Client: What is the starting design, and how does it sit on the target?

The target is an E3 ubiquitin-protein-like sequence from Pentapetalae, possibly a single domain: MHSGSTFNHRYVKSNPHEVENATWMLTVFSCFGQYFCLHFEAFQLGIAPIYIAFLRFMGDDNEARNYSYSLEVGGSGRKMIWQGVPRSIRDSHRKVRDSLDGLIIHHNMSLFFSGGDSKELKLRVTGRIWKEQ

The binder is a nanobody, numbered sequentially rather than by an antibody scheme: QVKLEESGGGSVQAGGSLRLSCAASGHLFVPFVLGWFRQVPGKEREGVARIRSDDGRTWYADSVRDRFTISQDNAKNTVYLQMNSLKLEDTAIYYCTLSLLWELWSDDDIDVWGQGTQVTVSS

In silico complex, binder last:
Amino acid sequence: MHSGSTFNHRYVKSNPHEVENATWMLTVFSCFGQYFCLHFEAFQLGIAPIYIAFLRFMGDDNEARNYSYSLEVGGSGRKMIWQGVPRSIRDSHRKVRDSLDGLIIHHNMSLFFSGGDSKELKLRVTGRIWKEQ
Amino acid sequence: QVKLEESGGGSVQAGGSLRLSCAASGHLFVPFVLGWFRQVPGKEREGVARIRSDDGRTWYADSVRDRFTISQDNAKNTVYLQMNSLKLEDTAIYYCTLSLLWELWSDDDIDVWGQGTQVTVSS
């Protein structure tokens, strides 16, 4: 029916209490003979500082609908999970971010997942991609 | 993780030349577009030049056409901006930029930004 590919990525920031707009991280990887882009960004949602993680797919919207993915972040006995269909690369990362189409991590939760009083923000985002039929 | 590092900025007299470099790192298994934006203090960022890694397709802003040349190394992960016949108006912070799709090249579409390097042209 379907198969999956798993990955994880660590985000580390040396000043955990400052949330800078436009902290951008991009990772390109392959599975199922296709390419996917993992984005990790910080921005203000109204007055709330947040991080968002999401995938874009190197192909068009029709082909993107063949896939699903999940992202998970956690620590200290709690976790958050997002699941969705990856956006096509034809949608800019800014458009996807502004639509909130991804795993949204409030800044306070990012500090909690990092251990509370760490000198560094440390987030481990793990994920899985699979084909739908 | 994809990262960009610029170098080569500095000061030069009008009519002179400078060469900027930008190295992309990370696992870039797909075609990508590297290029340059610049920002004059008090103005919006503007695109300067770009090159697509797989076929070498280039684009230049009208204000720099015939004076600036963008090129890439054999590995296609480092680009150079040769800036000739520099004018006072070329003074700006120059940012290396990366996009994953040629058509997405507005300021809001750039996937990765470098830290910027200052270019100052004096009379």
């Amino acid at each position: 029916m379907h198969s999956g590919s798993t990955f994880n990525h660590r985000y580390v920031k040396s000043n955990p209490h400052e949330v800078e707009n436009a902290t951008w991280m991009l990772t390109v990887f392959s599975c199922f003979g296709q390419y996917f882009c993992l984005h990790f960004e910080a921005f203000q949602l109204g007055i709330a500082p947040i991080y968002i993680a999401f995938l874009r797919f190197m192909g068009d919207d029709n082909e993107a609908r063949n896939y699903s993915y999940s992202l998970e972040v956690g620590g200290s006995g709690r976790k958050m999970i997002w699941q969705g269909v990856p956006r096509s690369i034809r949608d800019s990362h800014r458009k996807v971010r502004d639509s909130l189409d991804g795993l949204i991590i409030h800044h306070n939760m990012s500090l909690f997942f990092s251990g509370g009083d760490s000198k560094e923000l440390k987030l481990r985002v793990t994920g899985r991609i699979w084909k739908e039929q | 993780q994809v990262k960009l590092e610029e170098s080569g900025g500095g000061s030069v007299q009008a009519g002179g030349s400078l060469r900027l470099s930008c190295a992309a790192s990370g696992h870039l298994f797909v075609p990508f577009v590297l290029g340059w934006f610049r920002q004059v203090p008090g103005k919006e960022r503007e695109g300067v030049a770009r090159i697509r890694s797989d076929d070498g397709r280039t684009w230049y802003a009208d204000s720099v056409r015939d004076r600036f040349t963008i090129s890439q190394d054999n590995a296609k992960n480092t680009v150079y901006l040769q800036m000739n016949s520099l004018k006072l108006e070329d003074t700006a912070i120059y940012y290396c930029t990366l996009s994953l799709l040629w058509e997405l090249w507005s300021d809001d579409d750039i996937d990765v930004w470098g830290q910027g390097t200052q270019v100052t042209v004096s009379s």

Consultant: All structures and binding outcomes here are computed, and none is measured. The binder's Gln1 and Trp113 lie against target Met25 and Trp24, while its Val2 forms a backbone hydrogen bond with target Leu26. CDR1 covers target Val28, Tyr35 and Met58. CDR3 runs from that largely hydrophobic face to the target's loop at Ile89 to Ser92 and the following helix, making salt bridges with target Arg56 and Arg94. Each mutant is compared with the reference, the best design so far.

Client: What does Asp109Leu + Ile110Phe do in CDR3?

Consultant: It is a far poorer predicted binder. Binder Asp109 only grazes target Ser92 and His93, and the backbone of Ile110 hydrogen-bonds to His93. The mutant has no reliable placement. Two bulkier side chains might displace that backbone, but their effects cannot be separated.

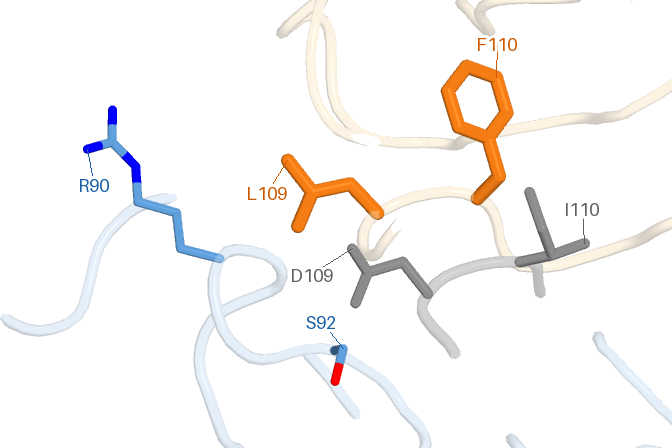
Asp109Leu + Ile110Phe near target Arg90 and Ser92, with old side chains gray, new ones orange and target residues blue. Throughout, dashed lines are the polar contacts of just the one model drawn; a bond that most other predictions lack is treated as absent in the text.

Client: And Leu101Val + Leu104Ile?

Consultant: This mutant underperforms in silico. Binder position 101 trades contact with target Arg90 for Ile89, and position 104 loses its steady hold on target Ser92. Both replacements branch close to the backbone, which may limit their reach toward this loop.

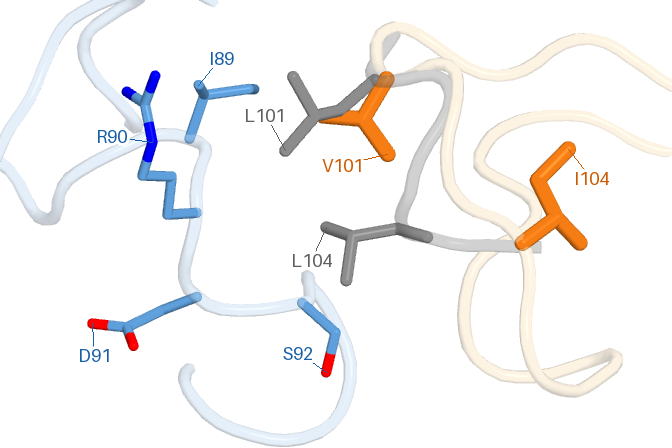
Leu101Val + Leu104Ile beside the target loop from Ile89 to Ser92.

Client: How does Leu100Trp + Val112Ser fare?

Consultant: It is predicted to diminish binding sharply. Binder Leu100 nestles among target Leu26, Cys37, Met58 and Ile89, and Val112 also rests on Leu26. No dependable arrangement emerges for the mutant. Tryptophan may be too bulky there, while serine gives up hydrophobic surface.

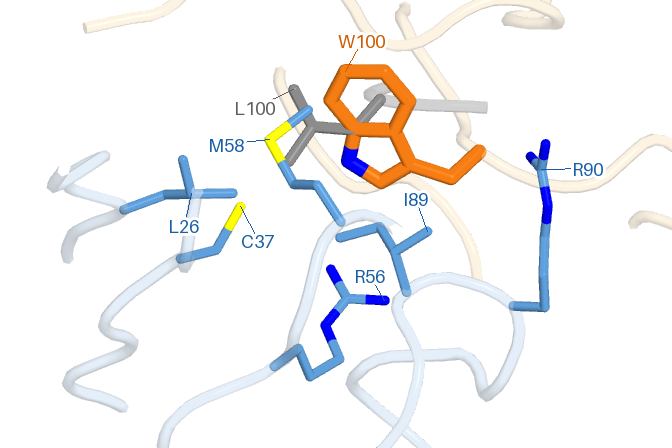
Leu100Trp among target Leu26, Cys37, Met58 and Ile89.

Client: What about Leu104Glu + Asp111His?

Consultant: The pair is predicted to be strongly deleterious. In the reference, binder Leu104 touches target Ser92 and Asp111 forms the salt bridge with target Arg56. Histidine cannot supply that negative charge, a plausible cause, although the mutant's placement is too uncertain to tell.

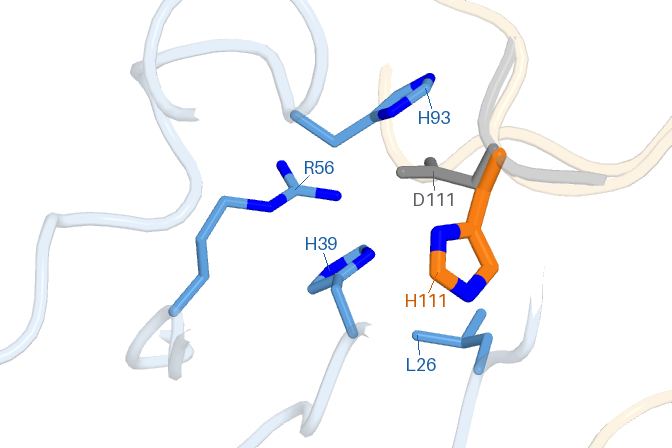
Asp111His, laid onto the reference pose, near target His39, Arg56 and His93.

Client: And His27Gln + Asp111Gln?

Consultant: It underperforms badly in silico, with no trustworthy docking. Binder His27, in CDR1, merely brushes target Val28, so suspicion falls on position 111. Glutamine can hydrogen-bond, but it is longer than aspartate and offers target Arg56 no opposite charge.

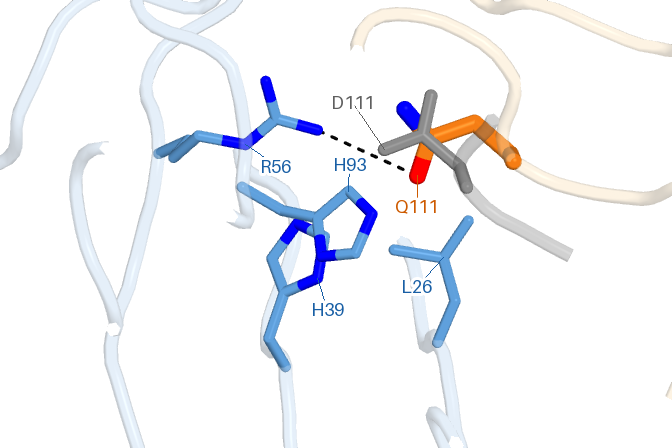
Asp111Gln near target Leu26, His39, Arg56 and His93.

Client: What happens with Val30Ser + Leu104Asp?

Consultant: This is a much poorer predicted binder, and its position on the target is unresolved. Binder Val30 normally sits against target Val28, Tyr35 and Met58, a nonpolar patch that a small hydroxyl would probably cover poorly. The leucine against target Ser92 also disappears, so either substitution could contribute.

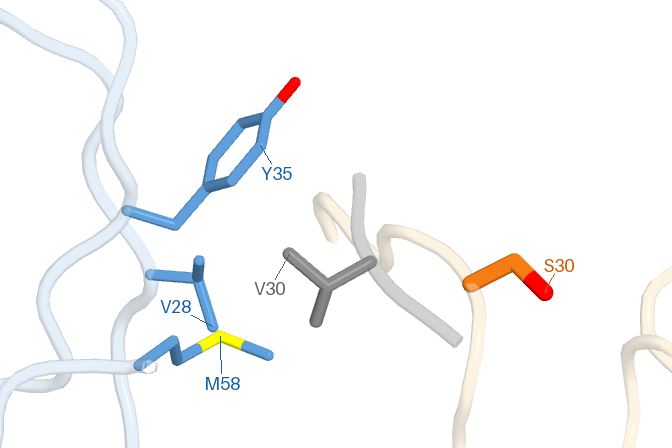
Val30Ser facing target Val28, Tyr35 and Met58.

Client: How about Leu98Tyr + Ile110Val?

Consultant: Together they are predicted to diminish binding greatly. Binder Leu98 hardly reaches target Leu26, and Ile110 bonds to target His93 through its backbone, which valine retains. The mutant has no credible pose, and those contacts do not explain why. Tyrosine might crowd the base of CDR3.

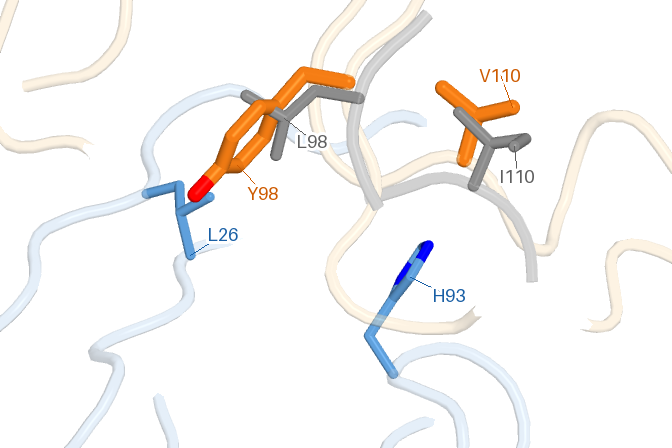
Leu98Tyr + Ile110Val with target Leu26 and His93.

Client: And Leu104Tyr + Asp111Thr?

Consultant: The combination is predicted to be highly deleterious, leaving the binding mode undefined. Tyrosine puts a large ring where the binder meets target Ser92, and threonine removes the charge paired with target Arg56. Three different replacements of Asp111 now accompany large predicted losses, which suggests the salt bridge matters.

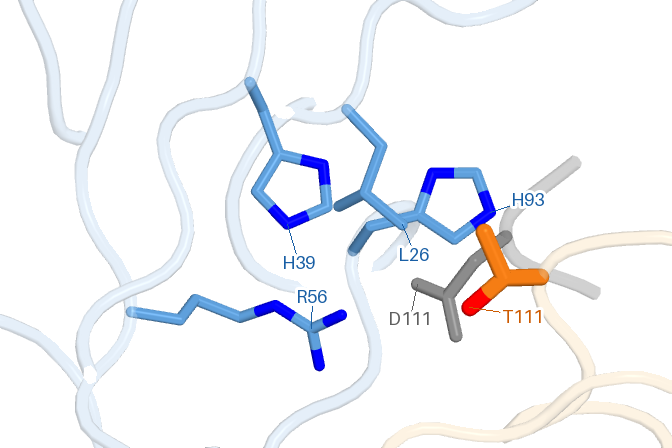
Asp111Thr beside target His39, Arg56 and His93.

Client: What does Val30Phe + Leu104Asp give?

Consultant: It also gives a far poorer predicted binder, without a convincing fit. Phenylalanine keeps binder position 30 hydrophobic but may overfill the space by target Val28, Tyr35 and Met58. Since the serine mutant also carries Leu104Asp, that shared change near target Ser92 could account for both results.

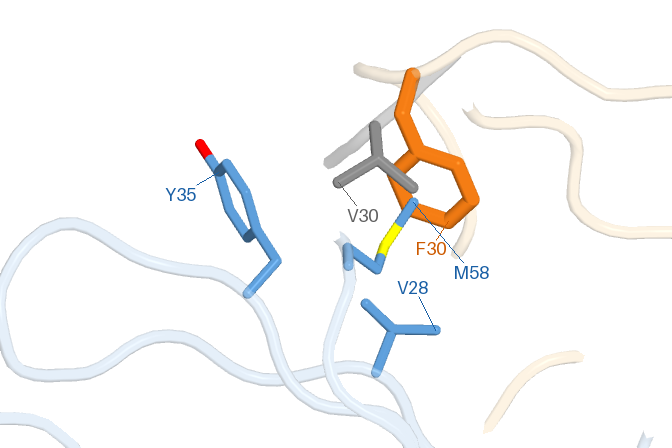
Val30Phe against target Val28, Tyr35 and Met58.

Client: What about Leu100Met + Asp108Tyr?

Consultant: It outperforms the reference in silico. Binder Met100 keeps leucine's contacts with target Leu26, Cys37, Met58 and Ile89 and adds Val28, perhaps because its flexible chain adapts to the surface. Binder Tyr108 gives up the salt bridge to target Arg94, instead lying against Arg94 and Lys95 and hydrogen-bonding to the Lys95 backbone. The long hydrocarbon stems of those residues can suit an aromatic ring. Neither substitution can take sole credit, and both carry forward as the new reference.

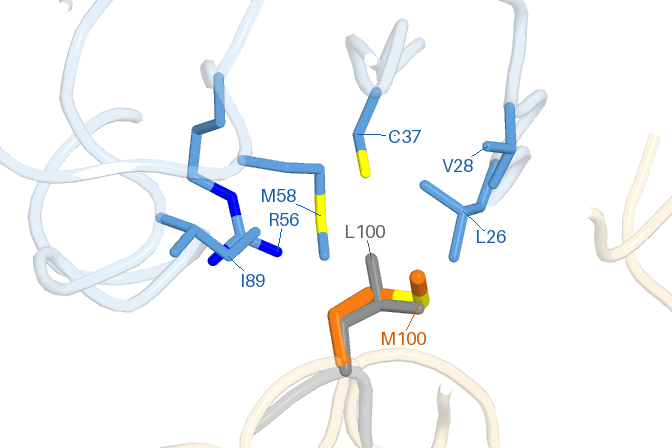
Leu100Met among target Leu26, Val28, Cys37, Met58 and Ile89.

Client: On that background, how does Phe29Val + Leu98Phe do?

Consultant: It is predicted to diminish binding severely. Binder Phe29 spans target Val28 and Tyr35 in the reference, and valine offers much less surface. Binder position 98, at the edge of target Leu26, again receives a ring that might cause crowding. The mutant cannot be placed reliably, so both explanations are tentative.

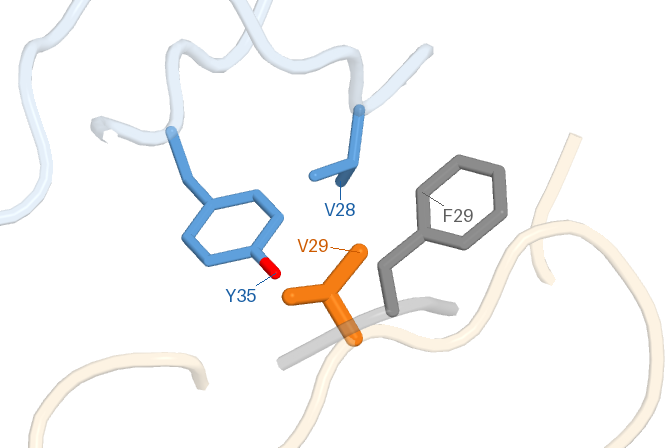
Phe29Val beside target Val28 and Tyr35.

Client: And Leu28Ile + Phe29Leu?

Consultant: That is a poorer predicted binder. Binder position 28 goes from a glancing touch on target Val28 to no stable contact. Binder Leu29 still meets target Tyr35 but loses Val28, suggesting that the phenyl ring covers this patch better.

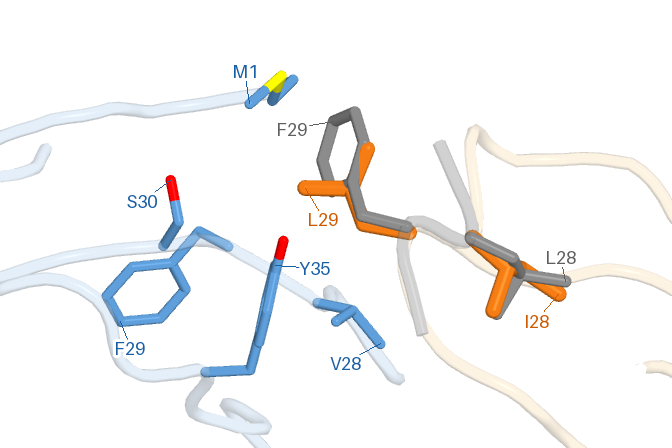
Leu28Ile + Phe29Leu near the target's Met1, Val28, Phe29, Ser30 and Tyr35.

Client: What comes of Met100Leu + Leu104Asp?

Consultant: The mutant underperforms in silico, and the binder shifts. Its Leu100 keeps target Leu26, Cys37 and Ile89 but loses Val28 and Met58, while its Asp104 lets go of target Ser92. Binder Val30 gains contact with target Val28, and binder Trp102 with target Met58 and Gly59. However, binder Leu101 leaves target Arg90, and Tyr108 loses both its packing on target Arg94 and its bond to the Lys95 backbone. Leu104 may therefore help hold CDR3 toward the helix, though the return to Leu100 clouds that inference.

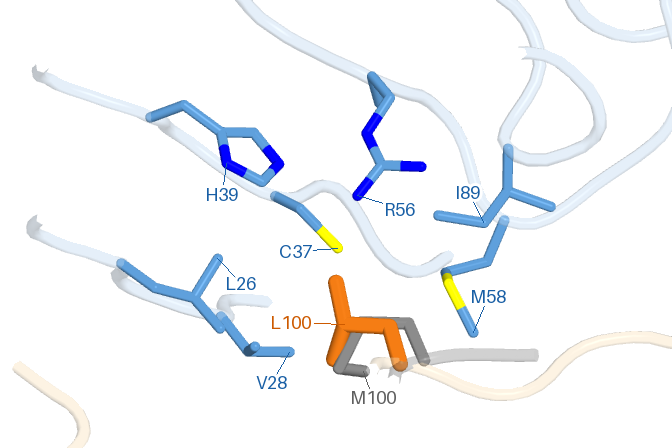
Met100Leu among target Leu26, Val28, Cys37, Met58 and Ile89.

Client: How does Leu28Met + Met100Glu compare?

Consultant: It is predicted to be very deleterious, and no clear pose remains. Binder Leu28 makes only a marginal contact with target Val28, whereas Met100 sits within the hydrophobic cluster around target Cys37, Met58 and Ile89. Burying a carboxylate there would cost it its water, making glutamate the likelier cause.

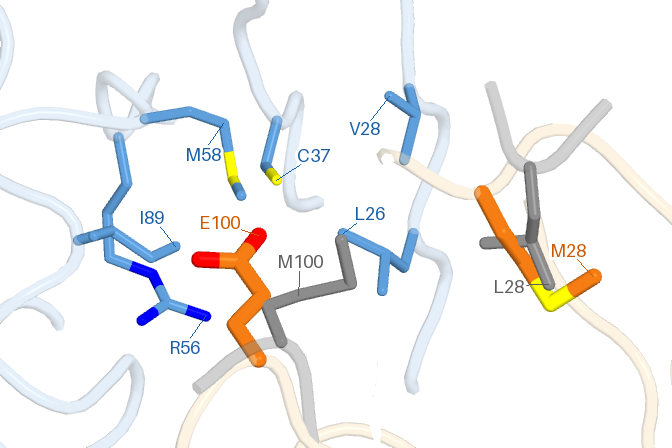
Leu28Met + Met100Glu, laid onto the reference pose, with target Val28, Cys37, Met58 and Ile89.

Client: And Leu101Phe + Val112Ile?

Consultant: This pair is predicted to boost binding. Binder Phe101 contacts both target Ile89 and Arg90, where leucine reaches only Arg90 and the earlier valine only Ile89. Binder Ile112 stays on target Leu26 with one more carbon, and Tyr108 gains a hydrogen bond to target Asp98. Broader packing may settle CDR3, but the individual contributions are unknown. Both substitutions enter the reference.

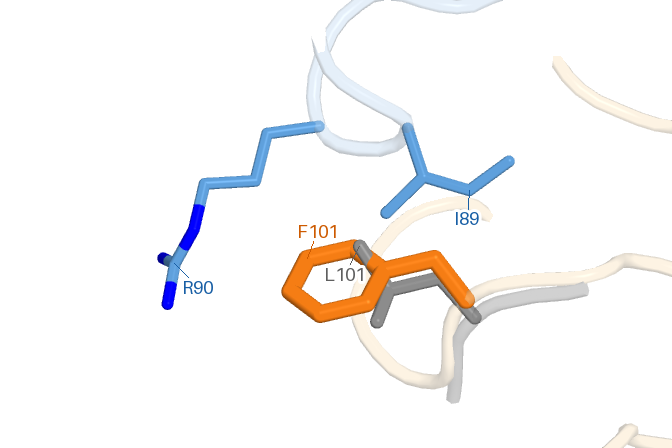
Leu101Phe beside target Ile89 and Arg90.

Client: What about Leu28Pro + Asp111Phe?

Consultant: It is a far poorer predicted binder, with no well-defined placement. Binder Asp111 rests on target Leu26 and pairs with Arg56. Phenylalanine might suit the leucine but cannot balance the arginine's charge. Proline replaces a binder residue that just skims target Val28, yet it could also distort CDR1.

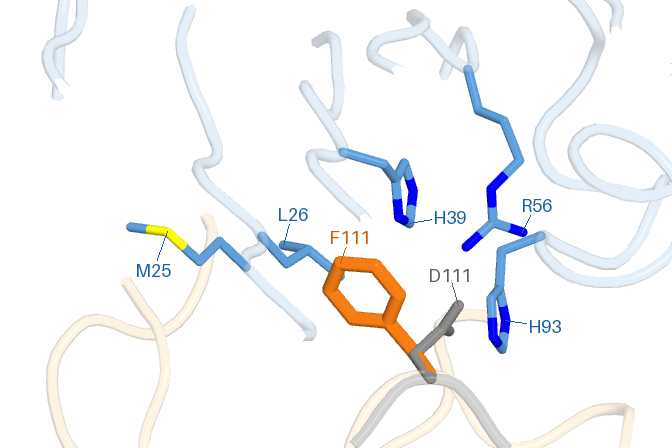
Leu28Pro + Asp111Phe, laid onto the reference pose, near target Leu26, His39 and Arg56.

Client: Which design is best overall?

Consultant: The one carrying Leu100Met + Leu101Phe + Asp108Tyr + Val112Ile. It far outperforms the starting design in silico, although its predicted interface is only moderately certain.

Its sequence is: QVKLEESGGGSVQAGGSLRLSCAASGHLFVPFVLGWFRQVPGKEREGVARIRSDDGRTWYADSVRDRFTISQDNAKNTVYLQMNSLKLEDTAIYYCTLSMFWELWSDYDIDIWGQGTQVTVSS

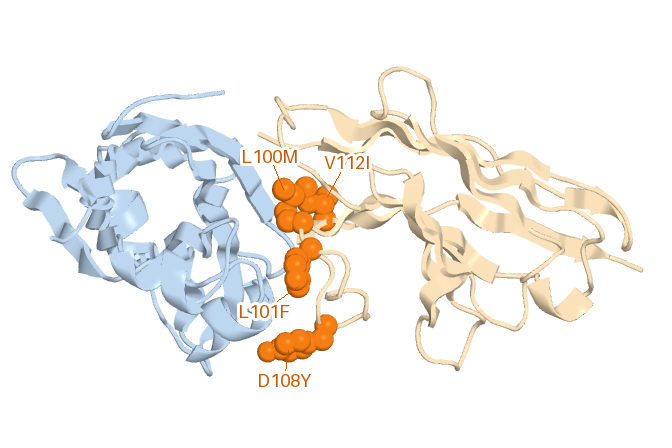
The final complex, with the target pale blue, the binder pale orange and the side chains that differ from the start as orange spheres.

Client: So what does this target want from a binder?

Consultant: The predictions favor hydrophobic coverage of its strands, with a few specific polar contacts alongside. Every mutant combines two substitutions, so preferences at single positions are inferences.

On the binder, they favor flexible Met100 against target Cys37, Met58 and Ile89, compact Val30 against Val28, Tyr35 and Met58, and Ile112 against Leu26. Aromatic rings appear useful at binder position 101, across target Ile89 and Arg90, and at 108, where tyrosine lies along Arg94 and Lys95 and hydrogen-bonds to Asp98 and the Lys95 backbone.

They also favor keeping binder Asp111 opposite target Arg56, Leu104 by target Ser92, and the backbone bonds from binder Val2 to target Leu26 and binder Ile110 to target His93. Binder Phe29 looks worth retaining too, though in the final model it contacts target Met1 instead.

They disfavor removing the charge at binder position 111, placing glutamate or tryptophan at 100, adding a ring at 98, shrinking 29, and putting serine or phenylalanine at 30 or an acid at 104.